Designing a nanobody against archaeal elongation factor 1-beta

The binder covers a patch of strands and loops on archaeal elongation factor 1-beta. One loop carries a phenylalanine between two glycines, flanked by isoleucines. The rest of the patch offers a more polar loop, a methionine and a pair of glutamates.

Target sequence: MAEVLLTLKIMPASADSDLEVISEGLKSIYSGRFNSVQKEPIGFGIVALKVGFVVTEEEGASERLEEEIKKIEGVGEVEVTASHRLI

Starting nanobody (VHH): QVQLQESGGGLVQPGGSLRLSCIASGRTDIIGMTGWFRQVPGKERTFVSGITLIDDRTYYVNSVKGRFTISRDRAKNTVYLQMNSLKPEDTAVYYCAAVDKSDTKKYWGQGTQVTVSS

All structures and binding changes described here come from computation, not from experiment. Numbering runs sequentially along each chain rather than by an antibody scheme, and residues belong to the binder unless marked as the target's.

At the start, Met33, Phe37, Phe47, Ala97 and Val99 gather around target Phe44, with Asp103 against target Gly43. Tyr59 covers target Ile42 and Ile46, while Arg57 lies on target Met11 and forms salt bridges with target Glu77 and Glu79. Framework residues Tyr60, Asn62 and Lys65 hydrogen-bond to the target loop from Ala13 to Asp16. Each round alters the working design, meaning the best one so far.

1. Q: What do Thr34Leu in CDR1 and Ala97Trp and Val99Phe in CDR3 do? A: They are predicted to impair binding severely and are dropped. Ala97 and Val99 sit against target Phe44, which Thr34 only grazes. The variant has no reliable placement on the target, but two large rings plausibly crowd the space that the target's own ring needs.

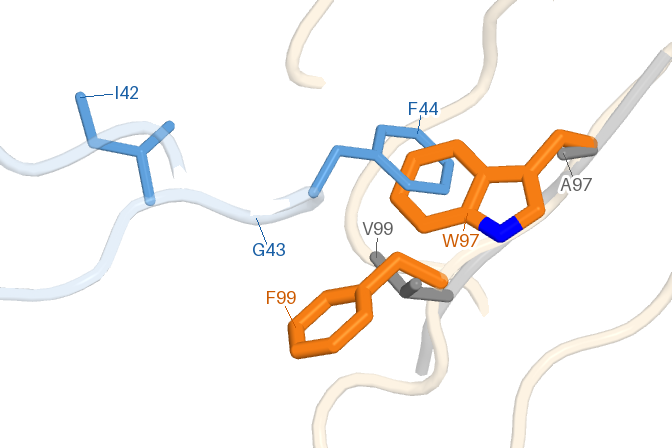
Val99Phe and Ala97Trp are overlaid on the earlier pose, with old side chains gray, new ones orange, and target Ile42, Gly43 and Phe44 blue. In every panel, a dashed line is a polar contact in that particular model; a bond that most other predictions lack is treated as absent in the text.

2. Q: How do Arg57Lys and Tyr59Ser in CDR2 fare alongside Val99Leu? A: They score below the working design, which stays. The new contacts are uncertain. Serine probably cannot cover target Ile42 and Ile46 as tyrosine does, lysine may span the target glutamates less well, and leucine adds bulk beside target Phe44.

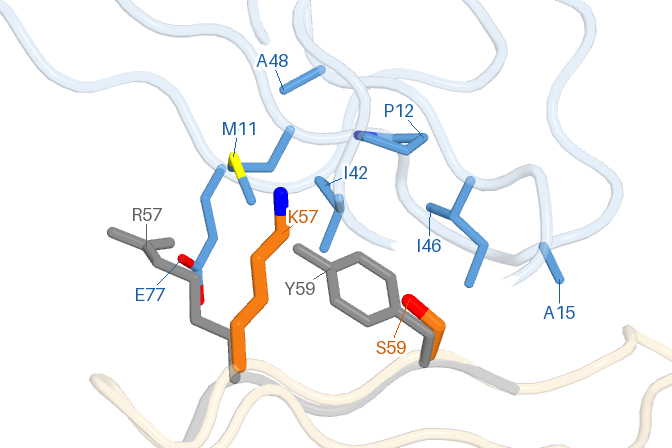
Tyr59Ser and Arg57Lys are overlaid on the earlier pose near target Met11, Ile42, Ile46 and Glu77.

3. Q: What follows from Gly35Ile in CDR1 with Val99Ile and Asp103Asn in CDR3? A: The variant ranks far lower and is set aside. Gly35 lies at the edge of target Phe44 and Val99 rests on it, so the isoleucines may obstruct that ring. Asparagine also removes the charge beside target Gly43. Without a dependable pose, these remain inferences.

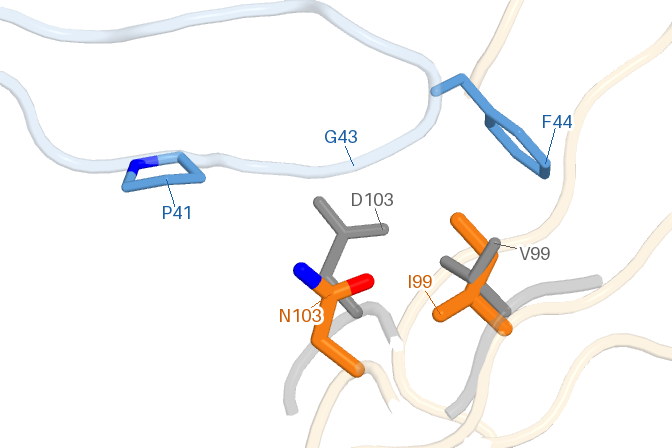
Val99Ile and Asp103Asn are superimposed on the earlier pose beside target Pro41, Gly43 and Phe44.

4. Q: Suppose Gly35Ile comes with Ala98Phe and Asp103Gly in CDR3? A: This set comes out far behind in the prediction and is discarded. Gly35 and Ala98 only brush target Phe44, and there may be no room to enlarge them. Glycine at 103 also deletes a side chain next to target Gly43. How the variant would sit is unclear.

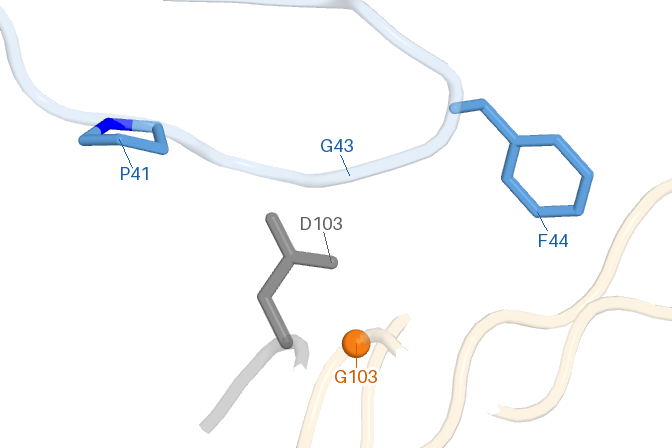
Asp103Gly is shown with target Pro41, Gly43 and Phe44.

5. Q: What is the effect of Val99Ile with Asp103Glu? A: The pair is predicted to be harmful and is not kept. Each swap preserves chemical character while adding a carbon, at target Phe44 and Gly43 respectively. No trustworthy pose emerges, but the result suggests a fit that is sensitive to size.

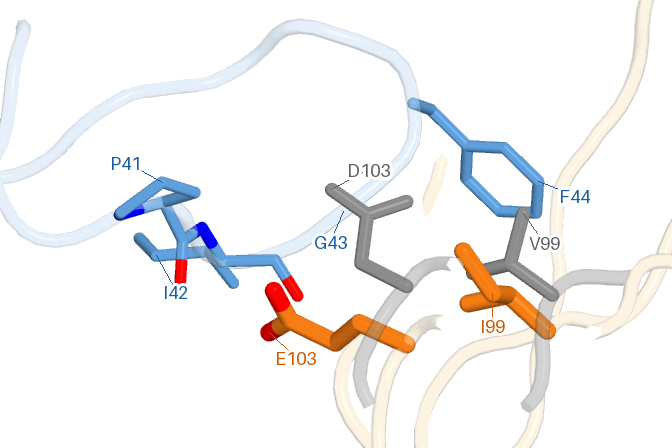
Asp103Glu and Val99Ile appear beside target Pro41 through Phe44.

6. Q: Where does Thr34Ile with Asp103Gly rank? A: It ranks lower, so the starting design stays. Thr34 makes only glancing contact with target Phe44, whereas Asp103 rests against target Gly43. Glycine could weaken that contact or loosen CDR3, although the variant's placement is too uncertain to tell.

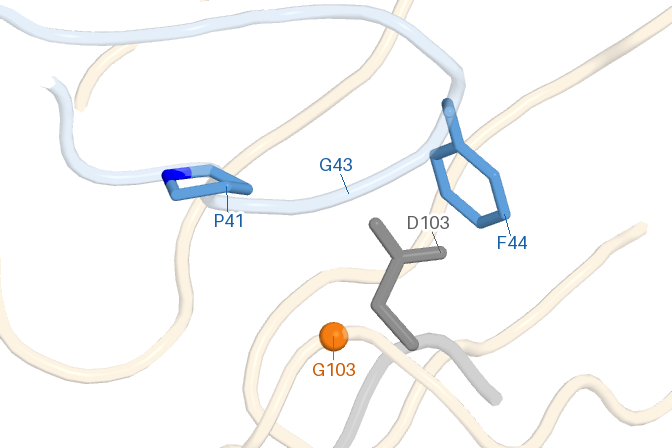
Asp103Gly is drawn near target Pro41, Gly43 and Phe44.

7. Q: What happens with Met33Asn in CDR1, Tyr59Gln and Asp103Gly? A: They score far below the working design and are rejected. Met33 lies along target Ile42, Gly43 and Phe44, and Tyr59 covers the target isoleucines. The new contacts are unresolved, but polar amides seem poor partners for this greasy surface, and the Asp103 side chain is again missing.

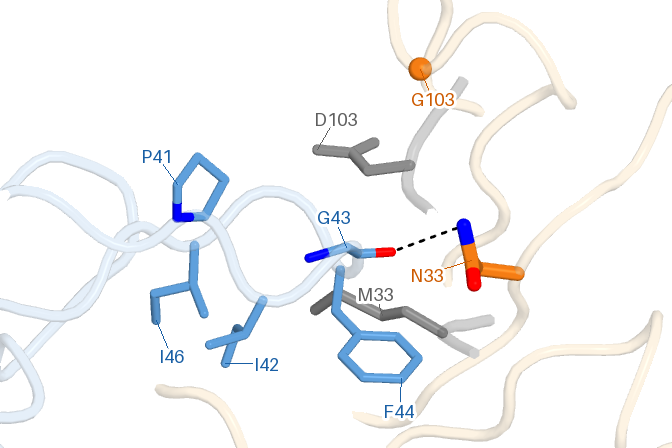
Met33Asn and Asp103Gly are shown with target Ile42, Gly43, Phe44 and Ile46.

8. Q: How does Arg57Tyr with Val99Thr compare? A: It comes out ahead in the prediction and becomes the working design. Tyr57 gives up the salt bridges but lies against target Met11 and Glu77. Thr99, close to valine in size, keeps the contact with target Phe44. Elsewhere, Asp55 gains a salt bridge to target Lys9, and Tyr59 meets target Ser14 and hydrogen-bonds to the backbone of target Pro12, while Phe47 leaves target Ile46. The gains may outweigh the losses, but neither swap can be credited alone.

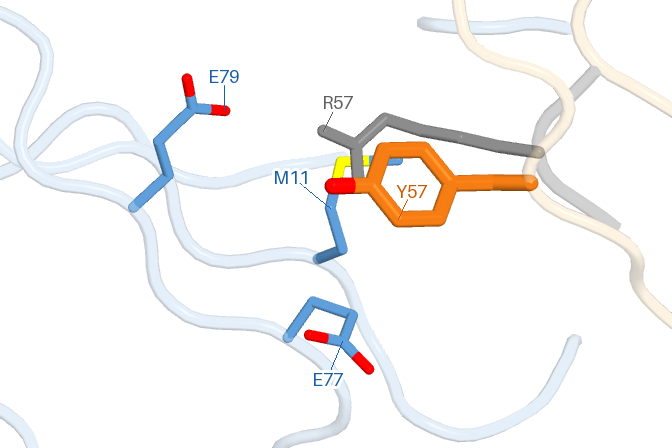
Arg57Tyr is shown with target Met11, Glu77 and Glu79.

9. Q: What do Thr52Val and Tyr59Phe in CDR2 do together with Lys101Ser in CDR3? A: They are predicted to improve binding, and all carry forward. Lacking a hydroxyl, Phe59 loses the hydrogen bond to target Pro12, but it keeps its other contacts and adds target Met11. Tyr57 now bonds to that proline's backbone, perhaps compensating. Val52 and Ser101 remain peripheral. Lys106 reaches target Phe44 and Phe47 regains target Ile46, while the Asp55 salt bridge disappears.

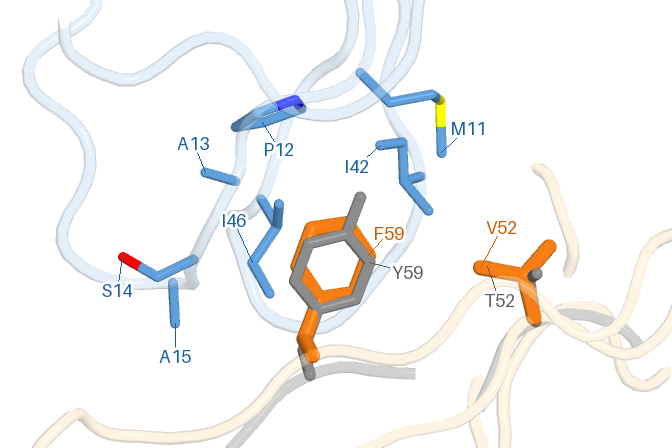
Tyr59Phe and Thr52Val appear with target Met11, Pro12, Ser14, Ile42 and Ile46.

10. Q: What comes of Tyr57Arg with Lys106Tyr in CDR3? A: The pair ranks higher and is adopted. Arg57 stays on target Met11 and trades the backbone hydrogen bond for a salt bridge with target Glu77. Tyr106 meets target Phe44 with a ring, plausibly a better partner than flexible, charged lysine. Contact with target Ser14 passes from Phe59 to Lys65. Either swap could account for the gain.

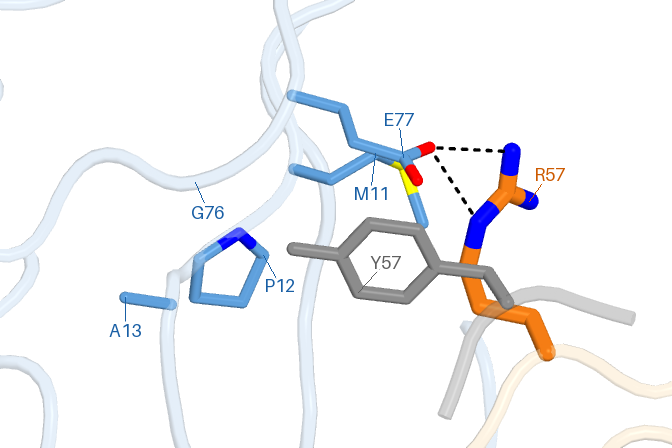
Tyr57Arg is drawn beside target Met11, Pro12 and Glu77.

11. Q: How do Met33Glu, Asp103Ala and Tyr106Val fare? A: They are predicted to be very harmful and are dropped. In the working design, Asp103 now hydrogen-bonds to the backbone of target Phe44 and Gly45, which an alanine side chain cannot do. Glu33 would put charge on a nonpolar surface, and Val106 offers target Phe44 less cover. All could contribute, though no firm pose confirms it.

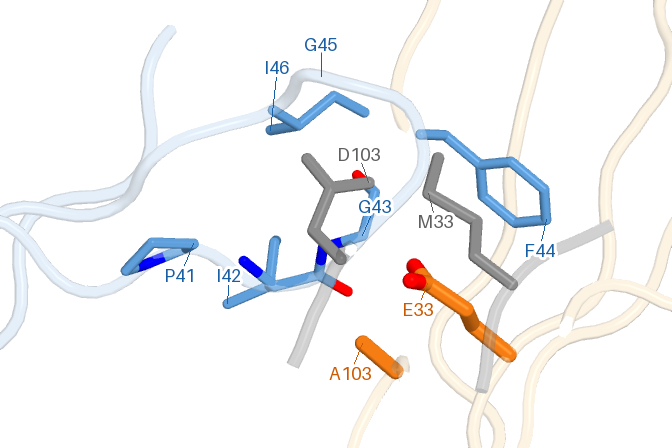
Met33Glu and Asp103Ala are shown along target Pro41 through Ile46.

12. Q: What about Phe59Ile with Ala98Val? A: This scores below the working design and is not retained. Ile59 loses target Ile42 while picking up target Met11, Ser14 and Ala15, and Val52 moves against that isoleucine. Val98 remains marginal to target Phe44. Arg57 loses its salt bridge to target Glu77 and sits near the like-charged target Lys9, which may explain part of the decline.

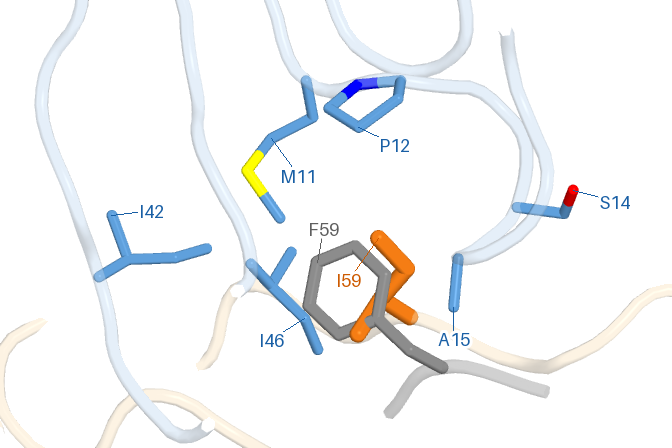
Phe59Ile appears among target Met11, Pro12, Ser14, Ala15, Ile42 and Ile46.

13. Q: Where do Val52Ile, Thr99Ile and Tyr106Phe place the design? A: It ranks far lower, and the working design stands. Thr99 fits against target Gly43 and Phe44, where isoleucine may be too large. Phe106 drops a hydroxyl near that ring, and Ile52 adds bulk near target Ile42. With the pose unsettled, the cause stays open.

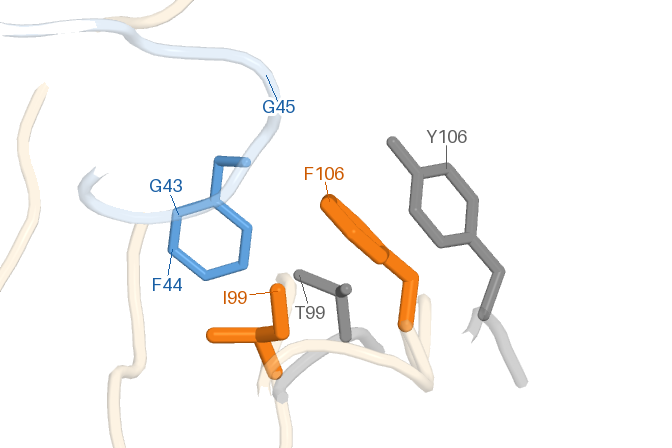
Thr99Ile and Tyr106Phe are drawn with target Gly43, Phe44 and Gly45.

14. Q: What results from Ala97Met, Ser102Ala and Asp103Ser, all in CDR3? A: They come out far behind in the prediction and are discarded. Ser102 hardly reaches target Pro41, so the other swaps are likelier causes. Methionine may crowd target Phe44, and serine may be too short for the backbone bonds Asp103 makes. The new geometry is uncertain.

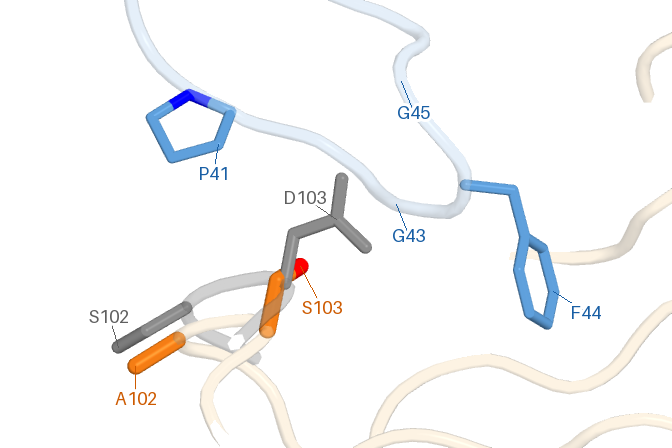
Asp103Ser and Ser102Ala are overlaid on the earlier pose near target Pro41, Gly43, Phe44 and Gly45.

15. Q: What do Ile31Val and Thr34Ile in CDR1 do with Phe59Tyr? A: They score above the working design and carry forward. Position 31 has no lasting target contact before or after, position 34 still skims target Phe44, and Tyr59 covers target Pro12, Ile42 and Ile46 just as phenylalanine does. These contacts do not explain the gain, though Arg57 recovers its salt bridge to target Glu79, which may help.

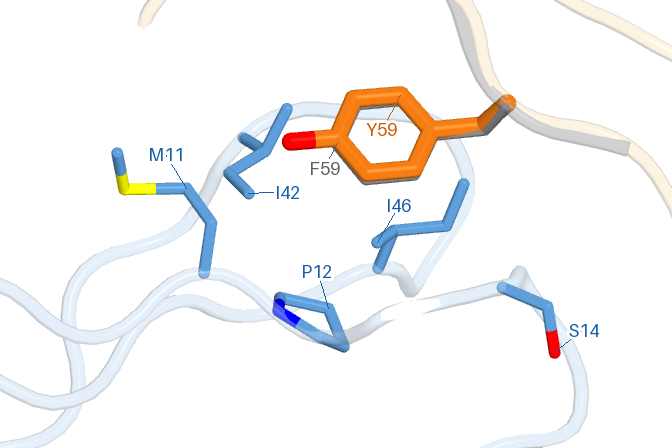
Phe59Tyr is shown with target Met11, Pro12, Ser14, Ile42 and Ile46.

16. Q: How does Gly35Thr with Tyr59Arg turn out? A: The pair is predicted to impair binding greatly and is rejected. Arginine would bring charge to the nonpolar target Pro12, Ile42 and Ile46, and threonine adds a branched side chain near target Phe44. Either could disrupt the fit, but the variant cannot be placed reliably.

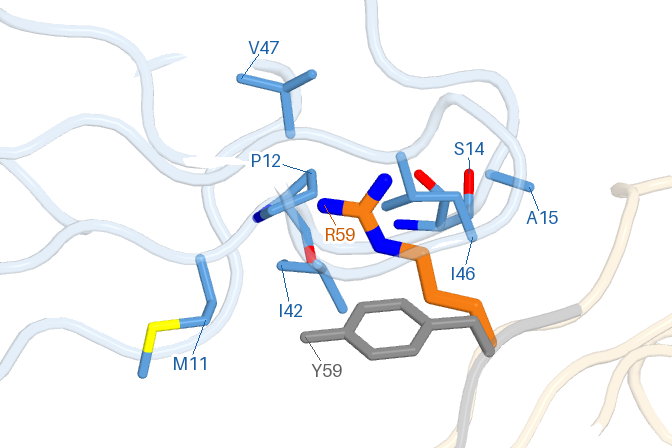
Tyr59Arg is superimposed on the earlier pose beside target Pro12, Ile42 and Ile46.

17. Q: What is the effect of Ala97Gly with Tyr106Trp? A: The variant scores far below the working design and is dropped. Without its methyl group, position 97 scarcely reaches target Phe44. Trp106 still meets that ring, and Val61 gains contact with target Asp16. A gap beside the ring or an awkward tryptophan could be responsible, though the contact changes look modest for so large a fall.

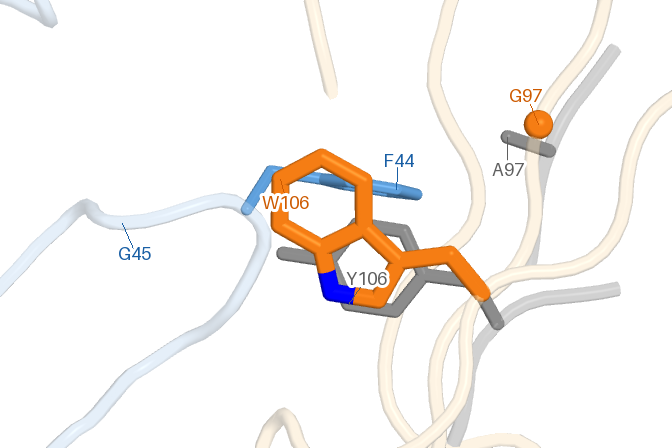
Tyr106Trp and Ala97Gly appear beside target Phe44 and Gly45.

18. Q: How do Asp103Glu and Tyr106Phe compare with the working design? A: They rank far lower and are not kept. Glutamate retains the charge but may overshoot the backbone of target Phe44 and Gly45, since hydrogen bonds depend on geometry. The lost hydroxyl at 106 could also matter, and there is no dependable pose to consult.

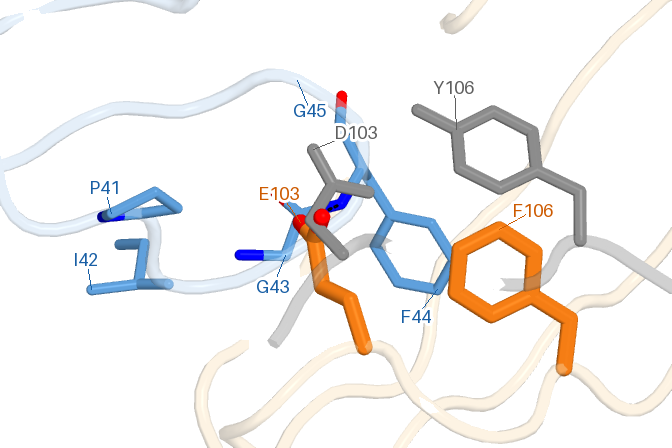
Asp103Glu and Tyr106Phe are drawn along target Pro41 through Gly45.

19. Q: What follows from Gly35Asp with Arg57Lys? A: The pair is predicted to be very harmful, leaving the working design unchanged. Aspartate would add bulk and charge near target Phe44, while lysine lacks the broad guanidinium group with which arginine engages target Glu77 and Glu79. Both explanations are tentative because the variant's contacts are unresolved.

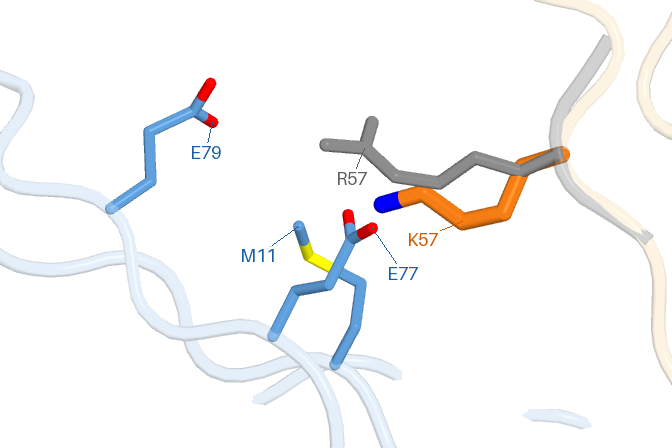
Arg57Lys is overlaid on the earlier pose with target Met11, Glu77 and Glu79.

The best design overall comes from round 15. It ranks far higher than the start, and its interface is modelled with confidence. It carries Ile31Val, Thr34Ile, Thr52Val, Val99Thr, Lys101Ser and Lys106Tyr, with Arg57 and Tyr59 back as they began.

Final sequence: QVQLQESGGGLVQPGGSLRLSCIASGRTDIVGMIGWFRQVPGKERTFVSGIVLIDDRTYYVNSVKGRFTISRDRAKNTVYLQMNSLKPEDTAVYYCAATDSSDTKYYWGQGTQVTVSS

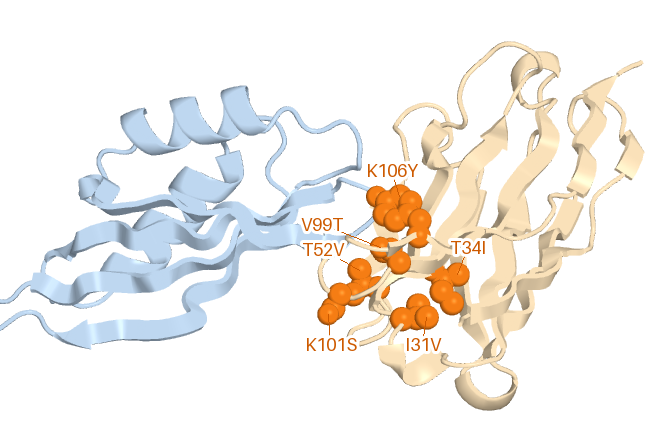
The whole final complex shows the target in pale blue and the binder in pale orange, with side chains that differ from the start as orange spheres.

The predictions favor a closely fitted pocket for target Phe44, lined by Met33, Phe37, Phe47, Ala97, Thr99 and Tyr106. Because every round combines swaps, preferences at single positions are inferred. The pocket appears to need glycine at 35, alanine at 97 and a valine-sized residue such as threonine at 99. Nonpolar methionine is favored at 33, and tyrosine at 106 over valine, phenylalanine or tryptophan. At the rim, Asp103 bonds to the target loop's backbone, and every variant replacing it ranks lower.

Beyond the pocket, the predictions favor tyrosine or phenylalanine at 59 to cover target Pro12, Ile42 and Ile46. Arginine at 57 suits target Met11 and the nearby glutamates, although tyrosine is also accommodated. Tyr60, Asn62 and Lys65, never varied here, supply hydrogen bonds to the polar target loop. The changes to avoid are added bulk at 35 and 97 to 99, amides or charges at 33 and 59, and any alteration of the length or charge of Asp103.